Substitutions in a minibinder against a fungal glutathione transferase

The target is a glutathione transferase from Botryobasidium botryosum FD-172 SS1, or possibly one domain of it.

Target sequence: MILQIHGVPTSTATRRVAVVAKELGLPYEVVPVDMMAGEHKSEKYLKEKHPFGRIPILFDGDFRVVESRAIARYLAAKNPEKGAKLAPPPSDPQAYARFEEAASLEYCDFDATTGKIGFELLVKKYRNLGAPNEAIVAQGYEDLKTKMAAYDSILAERRFLAGDNITLADLFHLPNGYALEQHLGTDWASYGPNVGRWWKEISALESWQAVKDGA

The binder is a helical protein of 94 residues.

Starting sequence: SGESGYDAYDNFLLFDTIKKLFMKLEKEFIENGEEEDDVKEIKKYYKKVDKFLNGKLDISDSDLYDEGYKIFMKLKPKIKDKPLKEELSKLFFD

Predicted starting complex, target first:
């Protein structure tokens, strides 16, 4: 049975699942959610698909799971031949801890900071919500500079965020990092040589290239 | 923060991608010598999307999307770049 990703092809979270599926060699289909018509807010959608009215949702037959980062871990766990390297299991507690450390940095530091900048500089413009708040933008970029300096120090000693091998934690950065690059002109190499090397390597993946403009 | 989809941000990404793909479609149609009226329609639409993305056009997201869908479906048999055709099909769930 083919995997179903319910979402929108260009959504950052939908593409986060898609790049993981591509890395695992898993076929899938994207099942449209009509967010412009409010399908995601309907009583049926909240009851049957996503209790918070969000995307993406994975259906693997009758099994349903939401949250792109949880979905990615499910796919890796179910497909251990390739998945155990991408998401080291608890049976290898040091590799597991290093993977979860890197994934937490992505969620808590990278996603939060890039999202704040994107709201001020892209969403406000698109929605005609007034000028960017200059103080928030300046603080956002100062935070990003500090956090990417920490990333550069980590990556000076590790080829990828969790060690010598790529994991889901690296892949999780791709949609937001690409968005800032494409729409704000962000040069990730400007934050340090190791961040630049790392970004160039993960963004060049065939799996990402296949979905960067649409899951 | 979490997986809180800001609907506006997801729509921005969708329409930005639609604009880029229609710009590629214009280029293909010009290079292939397709009808001038088709080329003009493609350009008029992605310019309209650009205005919308810059907050300079008061149109519903749904109406703008449906307009793009109708243009894509009309021109679909003429699209020779298979990767481009597939990308457009993804965005319009064709």
């Amino acid at each position: 049975m083919i995997l179903q990703i319910h979402g929108v092809p260009t959504s950052t979270a939908t593409r986060r699942v898609a790049v993981v599926a591509k890395e695992l060699g898993l076929p899938y289909e994207v099942v449209p959610v009509d967010m412009m018509a409010g399908e995601h807010k309907s009583e049926k959608y909240l009851k049957e698909k996503h209790p918070f009215g969000r995307i993406p949702i994975l259906f693997d037959g009758d099994f349903r799971v939401v949250e792109s980062r949880a979905i990615a871990r499910y796919l890796a766990a179910k497909n251990p031949e390739k998945g155990a390297k991408l998401a080291p299991p608890p049976s290898d507690p040091q590799a597991y801890a290093r993977f979860e450390e890197a994934a937490s940095l992505e969620y808590c530091d990278f996603d939060a900071t890039t999202g704040k900048i994107g709201f001020e500089l892209l969403v406000k413009k698109y929605r005609n919500l007034g000028a960017p708040n200059e103080a928030i933008v300046a603080q956002g970029y100062e935070d990003l500079k500090t956090k990417m300096a920490a990333y550069d120090s980590i990556l000076a000693e590790r080829r990828f965020l969790a060690g010598d091998n790529i994991t889901l934690a690296d892949l999780f950065h791709l949609p937001n990092g690409y968005a800032l690059e494409q729409h704000l002109g962000t040069d990730w190499a400007s934050y340090g040589p190791n961040v630049g090397r790392w970004w160039k390597e993960i963004s060049a993946l065939e799996s990402w290239q296949a979905v960067k403009d649409g899951a | 923060s979490g997986e809180s989809g800001y609907d506006a941000y997801d729509n921005f990404l969708l329409f930005d991608t639609i604009k880029k793909l229609f710009m590629k479609l214009e280029k293909e149609f010009i290079e292939n010598g397709e009808e001038e009226d088709d080329v003009k329609e493609i350009k008029k639409y992605y310019k309209k999307v650009d205005k919308f993305l810059n907050g300079k056009l008061d149109i519903s997201d749904s109406d703008l999307y449906d307009e793009g869908y109708k243009i894509f479906m009309k021109l679909k048999p003429k699209i020779k770049d298979k990767p481009l055709k597939e990308e457009l099909s993804k965005l319009f769930f064709d």

The site on the target spans loop residues P9 to S11, strand residue P32, helical surfaces around M36, Y126 and H183, and the tail from D213 to A215. Each variant is made from, and compared with, the best design so far, called the working design. However plausible, the structures and binding effects described here are computed predictions, not measurements.

1. The S62K variant is predicted to engage the target about as strongly as the starting design. On binder helix 3, serine only grazes target M36, whereas the longer lysine rests against it. Binder Y9 meanwhile loses contact with target L122. The exchange brings no clear benefit, and serine stays.

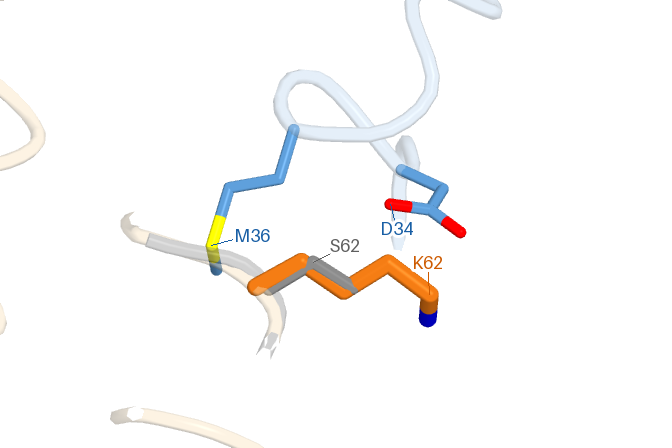
S62K beside target D34 and M36, with the old side chain gray, the new one orange and target residues blue. In every panel, a dashed line is a polar contact in that particular model; a bond that most other predictions lack is treated as absent in the text.

2. With L91R, predicted binding deteriorates sharply versus the working design. The leucine, on helix 4, lies at the margin of target P9, T10 and D213. The variant cannot be placed reliably on the target, so its contacts are unknown. A long, charged side chain may disrupt nonpolar packing here, and leucine is retained.

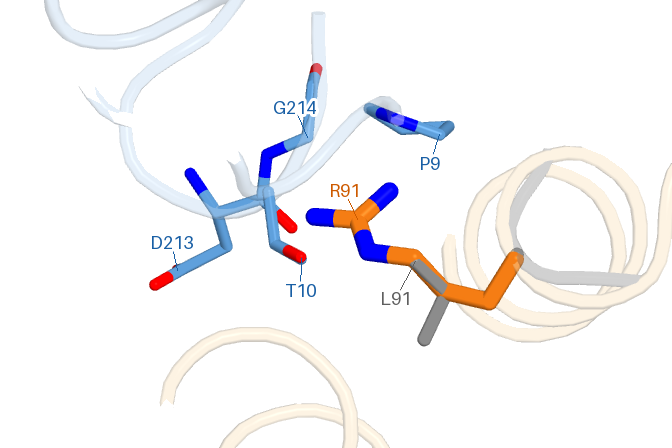
L91R laid onto the earlier design's pose, with target P9, T10, D213 and G214.

3. Relative to the working design, F52H makes the modelled interaction stronger. Both rings lie against target Y126 from helix 2, while binder D7 gains contact with target M35 and binder Y9 parts from target L122. The smaller, more polar histidine may better suit a tyrosine neighbour, although the contacts do not establish this. F52H is carried forward.

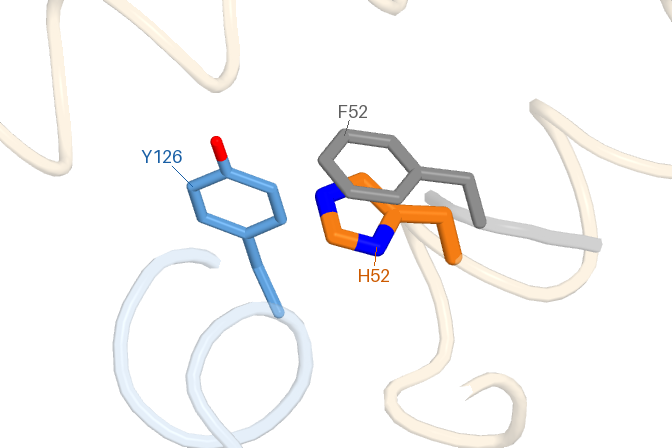
F52H beside target Y126.

4. There is reason to expect that Y6E/E87N makes binding stronger. On helix 1, position 6 trades aromatic contact with target F119 for a glancing approach to target R54. On helix 4, neutral asparagine removes a negative charge close to target D213. Binder E3 also forms a salt bridge with target R127, and the backbones of binder G2 and L14 gain hydrogen bonds to target K41 and T10, respectively. Relief of repulsion is a reasonable explanation, but neither substitution is tested alone. Both join the working design.

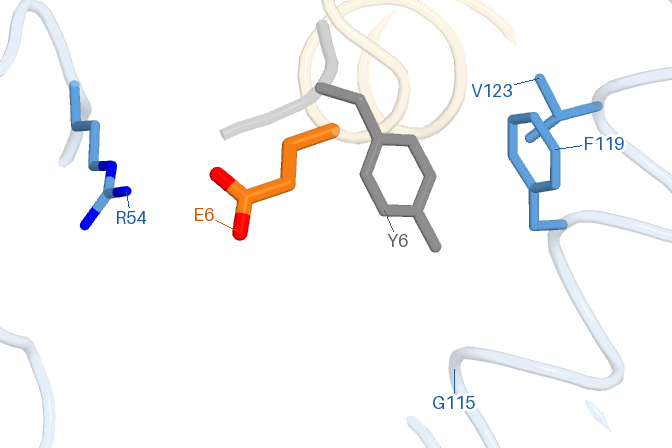
Y6E with target R54, G115, F119 and V123.

5. The N11M/L14Q variant is expected to bind about as strongly as the working design. On helix 1, methionine keeps the contact with target Y126 and adds target M35 and M36. Position 14 still bonds to target T10 through its backbone, which either residue can supply. The added nonpolar contact yields no net advantage, and neither substitution is kept.

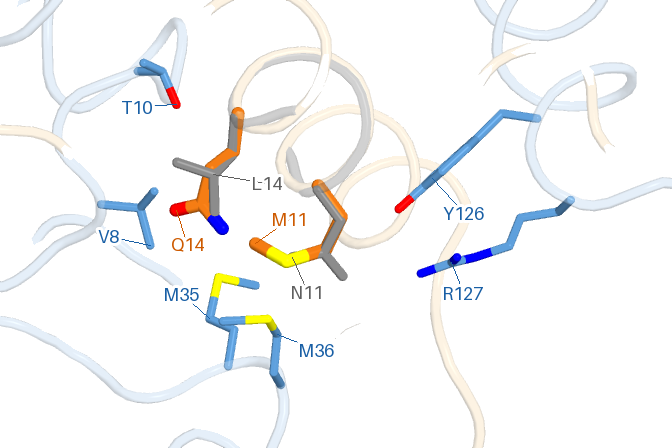
N11M/L14Q with target V8, T10, M35, M36, Y126 and R127.

6. With E3D/L53S, computed binding deteriorates. In the binder's opening loop, position 3 exchanges its salt bridge to target R127 for one to target R16 and hydrogen bonds to target S68, but approaches the like charge of target E67. On helix 2, serine loses the leucine's packing and backbone hydrogen bond with target Y126. Either change could be responsible, and both are set aside.

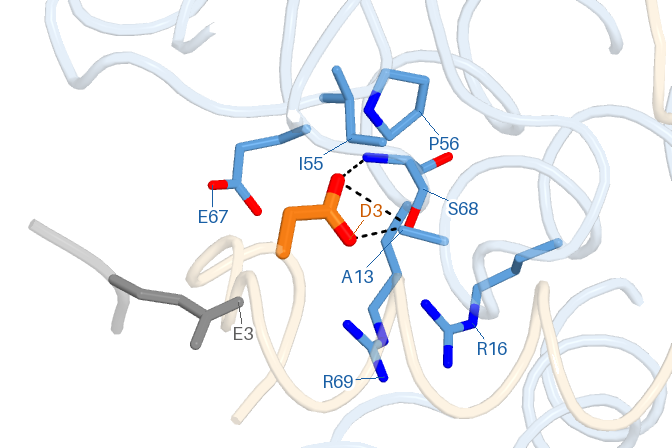
E3D, with the old binder laid onto the new pose, near target A13, R16, E67, S68 and R69.

7. Relative to the working design, G55E makes the predicted interaction much weaker. This loop glycine forms a backbone-to-backbone hydrogen bond with target K125, which glutamate scarcely reaches despite its complementary charge. Glycine permits backbone angles that other residues resist, and the bond may depend on that freedom. Binder contacts with target M35 and K41 and the binder E3 bridge to target R127 are also lost. Glycine remains.

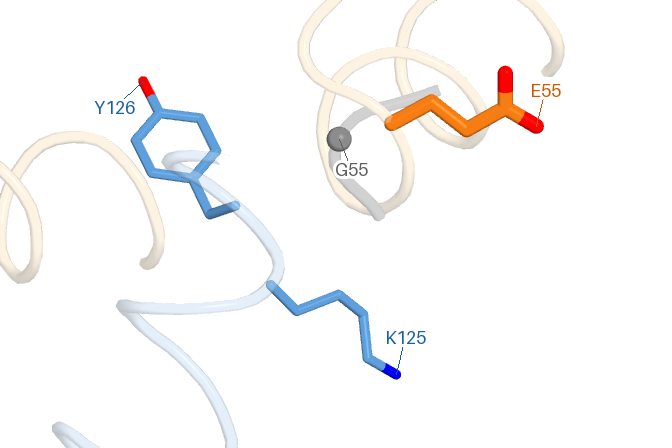
G55E beside target K125 and Y126.

8. There is reason to expect that D10N/N54E leaves binding about the same. On helix 1, position 10 gives up close contact with target S11 for light contacts with it and its neighbours. On helix 2, glutamate lies against target K125 as asparagine does, without forming a salt bridge. The pair is not adopted.

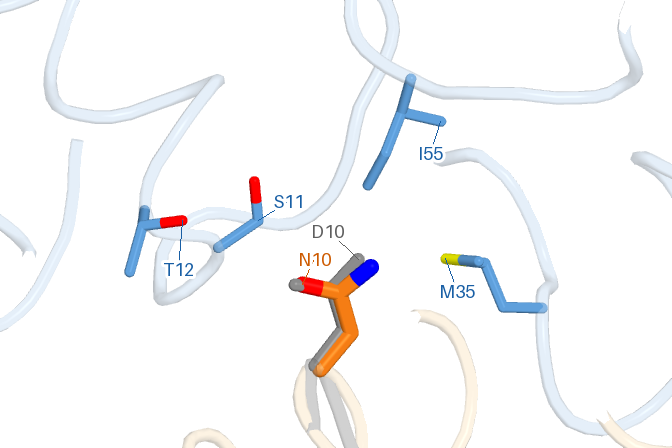
D10N with target S11, T12, M35 and I55.

9. The T17L variant is predicted to engage the target less strongly than the working design. Both residues meet target T10 and D213 from helix 1, so the local contacts do not explain the decline. The smaller, hydroxyl-bearing threonine may better suit these polar partners. Binder G2 and E3 also lose their links to target K41 and R127. Threonine stays.

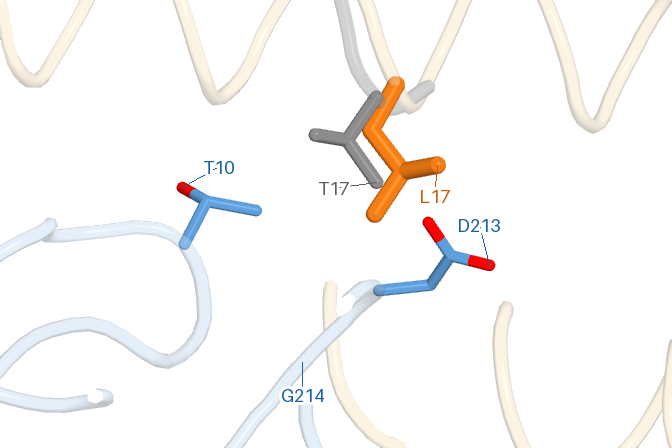
T17L with target T10, D213 and G214.

10. With Y9T, modelled binding declines versus the working design. Tyrosine extends from helix 1 to sit against target V123, whereas the shorter threonine only brushes it. Lost coverage of this nonpolar surface is a likely cause, although the binder's opening loop rearranges too. Tyrosine is retained.

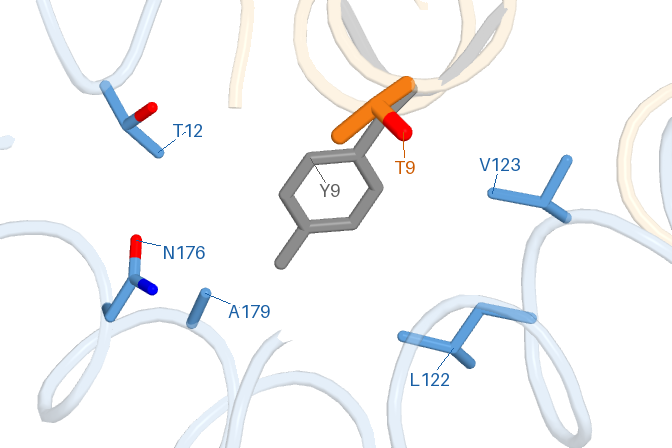
Y9T with target T12, L122, V123, N176 and A179.

11. Relative to the working design, L13M leaves the computed interaction essentially unchanged. The flexible methionine on helix 1 turns marginal contacts with target T10 and A179 into closer ones. Binder Y9 also reaches target T12, and binder D10 hydrogen bonds to target S11. These additions bring no evident gain, so leucine stays.

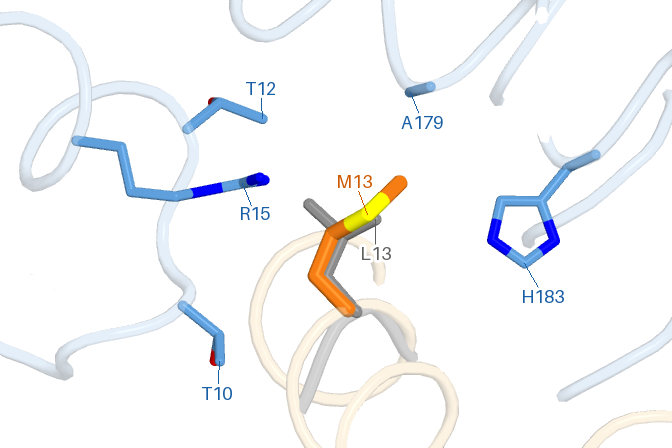
L13M with target T10, T12, R15, A179 and H183.

12. There is reason to expect that D10A/N87H makes binding weaker. Alanine on helix 1 loosens the contact with target S11, while histidine on helix 4 settles against target D213 and hydrogen bonds to its backbone. The D10N/N54E variant loosens the same contact without a net penalty, so that loss is an incomplete explanation. Reduced polarity at position 10 or added bulk at 87 may matter. Neither substitution is kept.

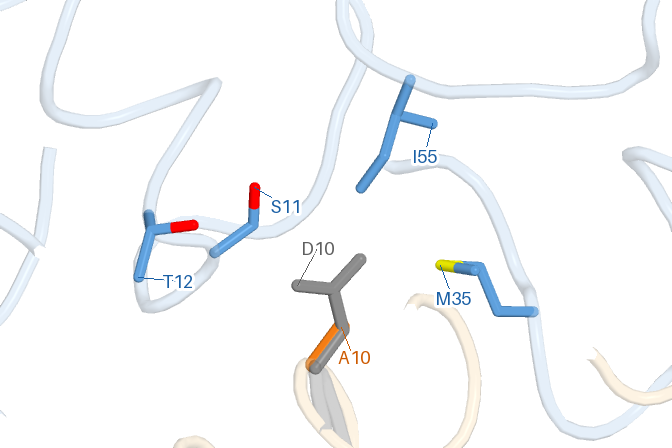
D10A with target S11, T12, M35 and I55.

13. The A8Y/F12V variant is expected to bind less strongly than the working design. On helix 1, tyrosine makes closer contact than alanine with target Y126 and R127. Valine keeps the phenylalanine's contacts with target L122 and Y126 but no longer reaches target H183, and binder G55 loses its backbone bond to target K125. The shorter reach at 12 or crowding at 8 could account for the result, and the pair is set aside.

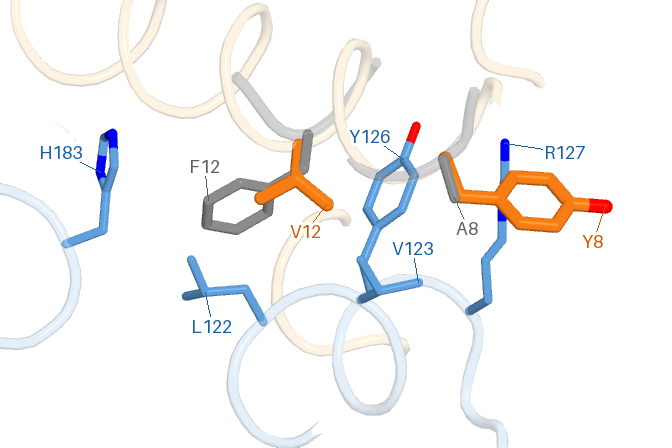
A8Y/F12V with target L122, V123, Y126, R127 and H183.

14. With E6D/N11I, predicted binding holds roughly steady. On helix 1, position 6 stays peripheral, now near target F119 and V123, while isoleucine adds target M36 to the contact with target Y126. Binder G2 and E3 lose their links to target K41 and R127 as the glutamate turns to target R16, which suggests that those links are replaceable. The working design is unchanged.

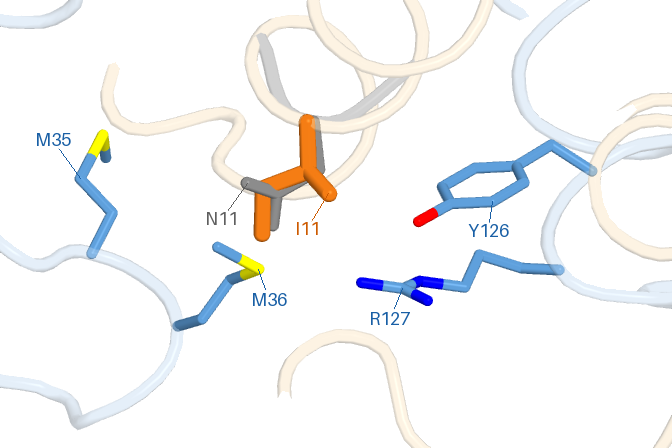
N11I with target M35, M36, Y126 and R127.

15. Relative to the working design, F12G/F93W makes the modelled interaction far weaker. Glycine removes the ring spanning target L122, Y126 and H183, and may destabilize helix 1. In the binder's closing loop, tryptophan keeps target P9 and P32 and adds target V8, V30 and V31, while the binder as a whole shifts. Loss of the ring at 12 would fit the A8Y/F12V result, though tryptophan may also contribute. Neither substitution is adopted.

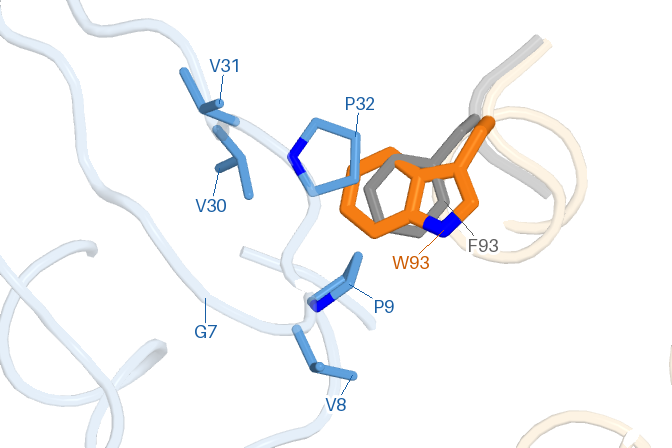
F93W with target G7, V8, P9, V30, V31 and P32.

16. There is reason to expect that D61Y makes binding weaker. From helix 3, aspartate touches target M36, hydrogen bonds to target Y126 and forms a salt bridge with target R127. Tyrosine lies against the first two but makes neither polar interaction, suggesting that a compact acid suits this spot better than a neutral ring. Aspartate remains.

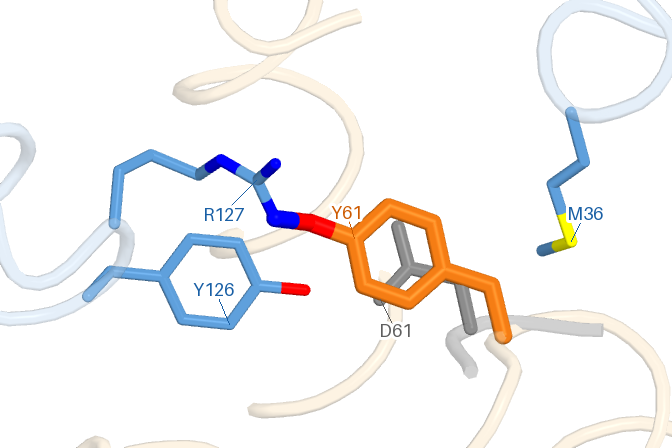
D61Y with target M36, Y126 and R127.

17. The D16A/F93P variant is predicted to engage the target more strongly than the working design. Alanine on helix 1 gives up a hydrogen bond to target H183, and proline in the closing loop keeps target P32 but loses target P9. Binder K20 gains a hydrogen bond to target Y178. These contacts do not readily explain the improvement; alanine may stabilize the helix, or proline may restrain the loop. Both substitutions are carried forward.

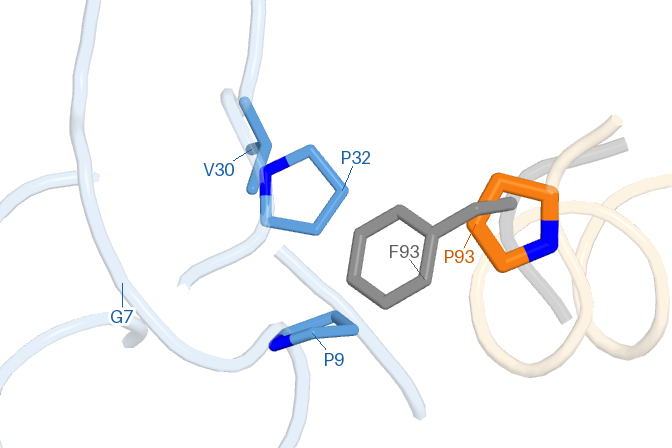
F93P with target G7, P9, V30 and P32.

The best design of the series carries Y6E/D16A/F52H/E87N/F93P. It is predicted to bind far better than the starting design, and its interface is modelled with confidence.

Final sequence: SGESGEDAYDNFLLFATIKKLFMKLEKEFIENGEEEDDVKEIKKYYKKVDKHLNGKLDISDSDLYDEGYKIFMKLKPKIKDKPLKENLSKLFPD

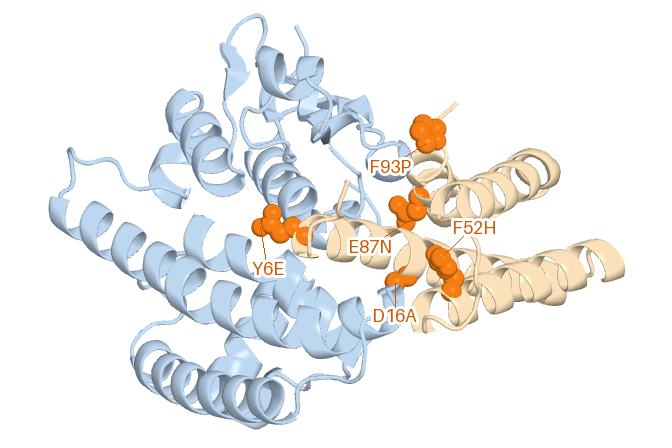
The final complex, with the target pale blue, the binder pale orange and side chains that differ from the start as orange spheres.

The predictions favor a binder that surrounds target Y126 and its neighbours. This calls for an aromatic ring at binder position 12, histidine at 52, leucine at 53 and glycine at 55, the last two making backbone hydrogen bonds, together with aspartate at 61 to pair with target R127. Binder Y9 covers target V123, and the small, polar binder T17 meets target T10 and D213. The evidence for positions 12 and 53 comes only from paired substitutions. Binder D7, F15, K20, Y65 and K90 also line the interface but are not varied.

Near the target's tail, the predictions favor leucine at binder position 91 and neutral asparagine at 87, the latter tested alongside glutamate at 6. Alanine at 16 and proline at 93 are likewise favored as a pair. The predictions disfavor arginine at 91, glutamate at 55, smaller side chains in place of the rings at 9 and 12, and bulkier, less polar residues at 17 and 61. Extra contact alone, as offered at binder positions 11, 13 and 62, is not enough to improve predicted binding.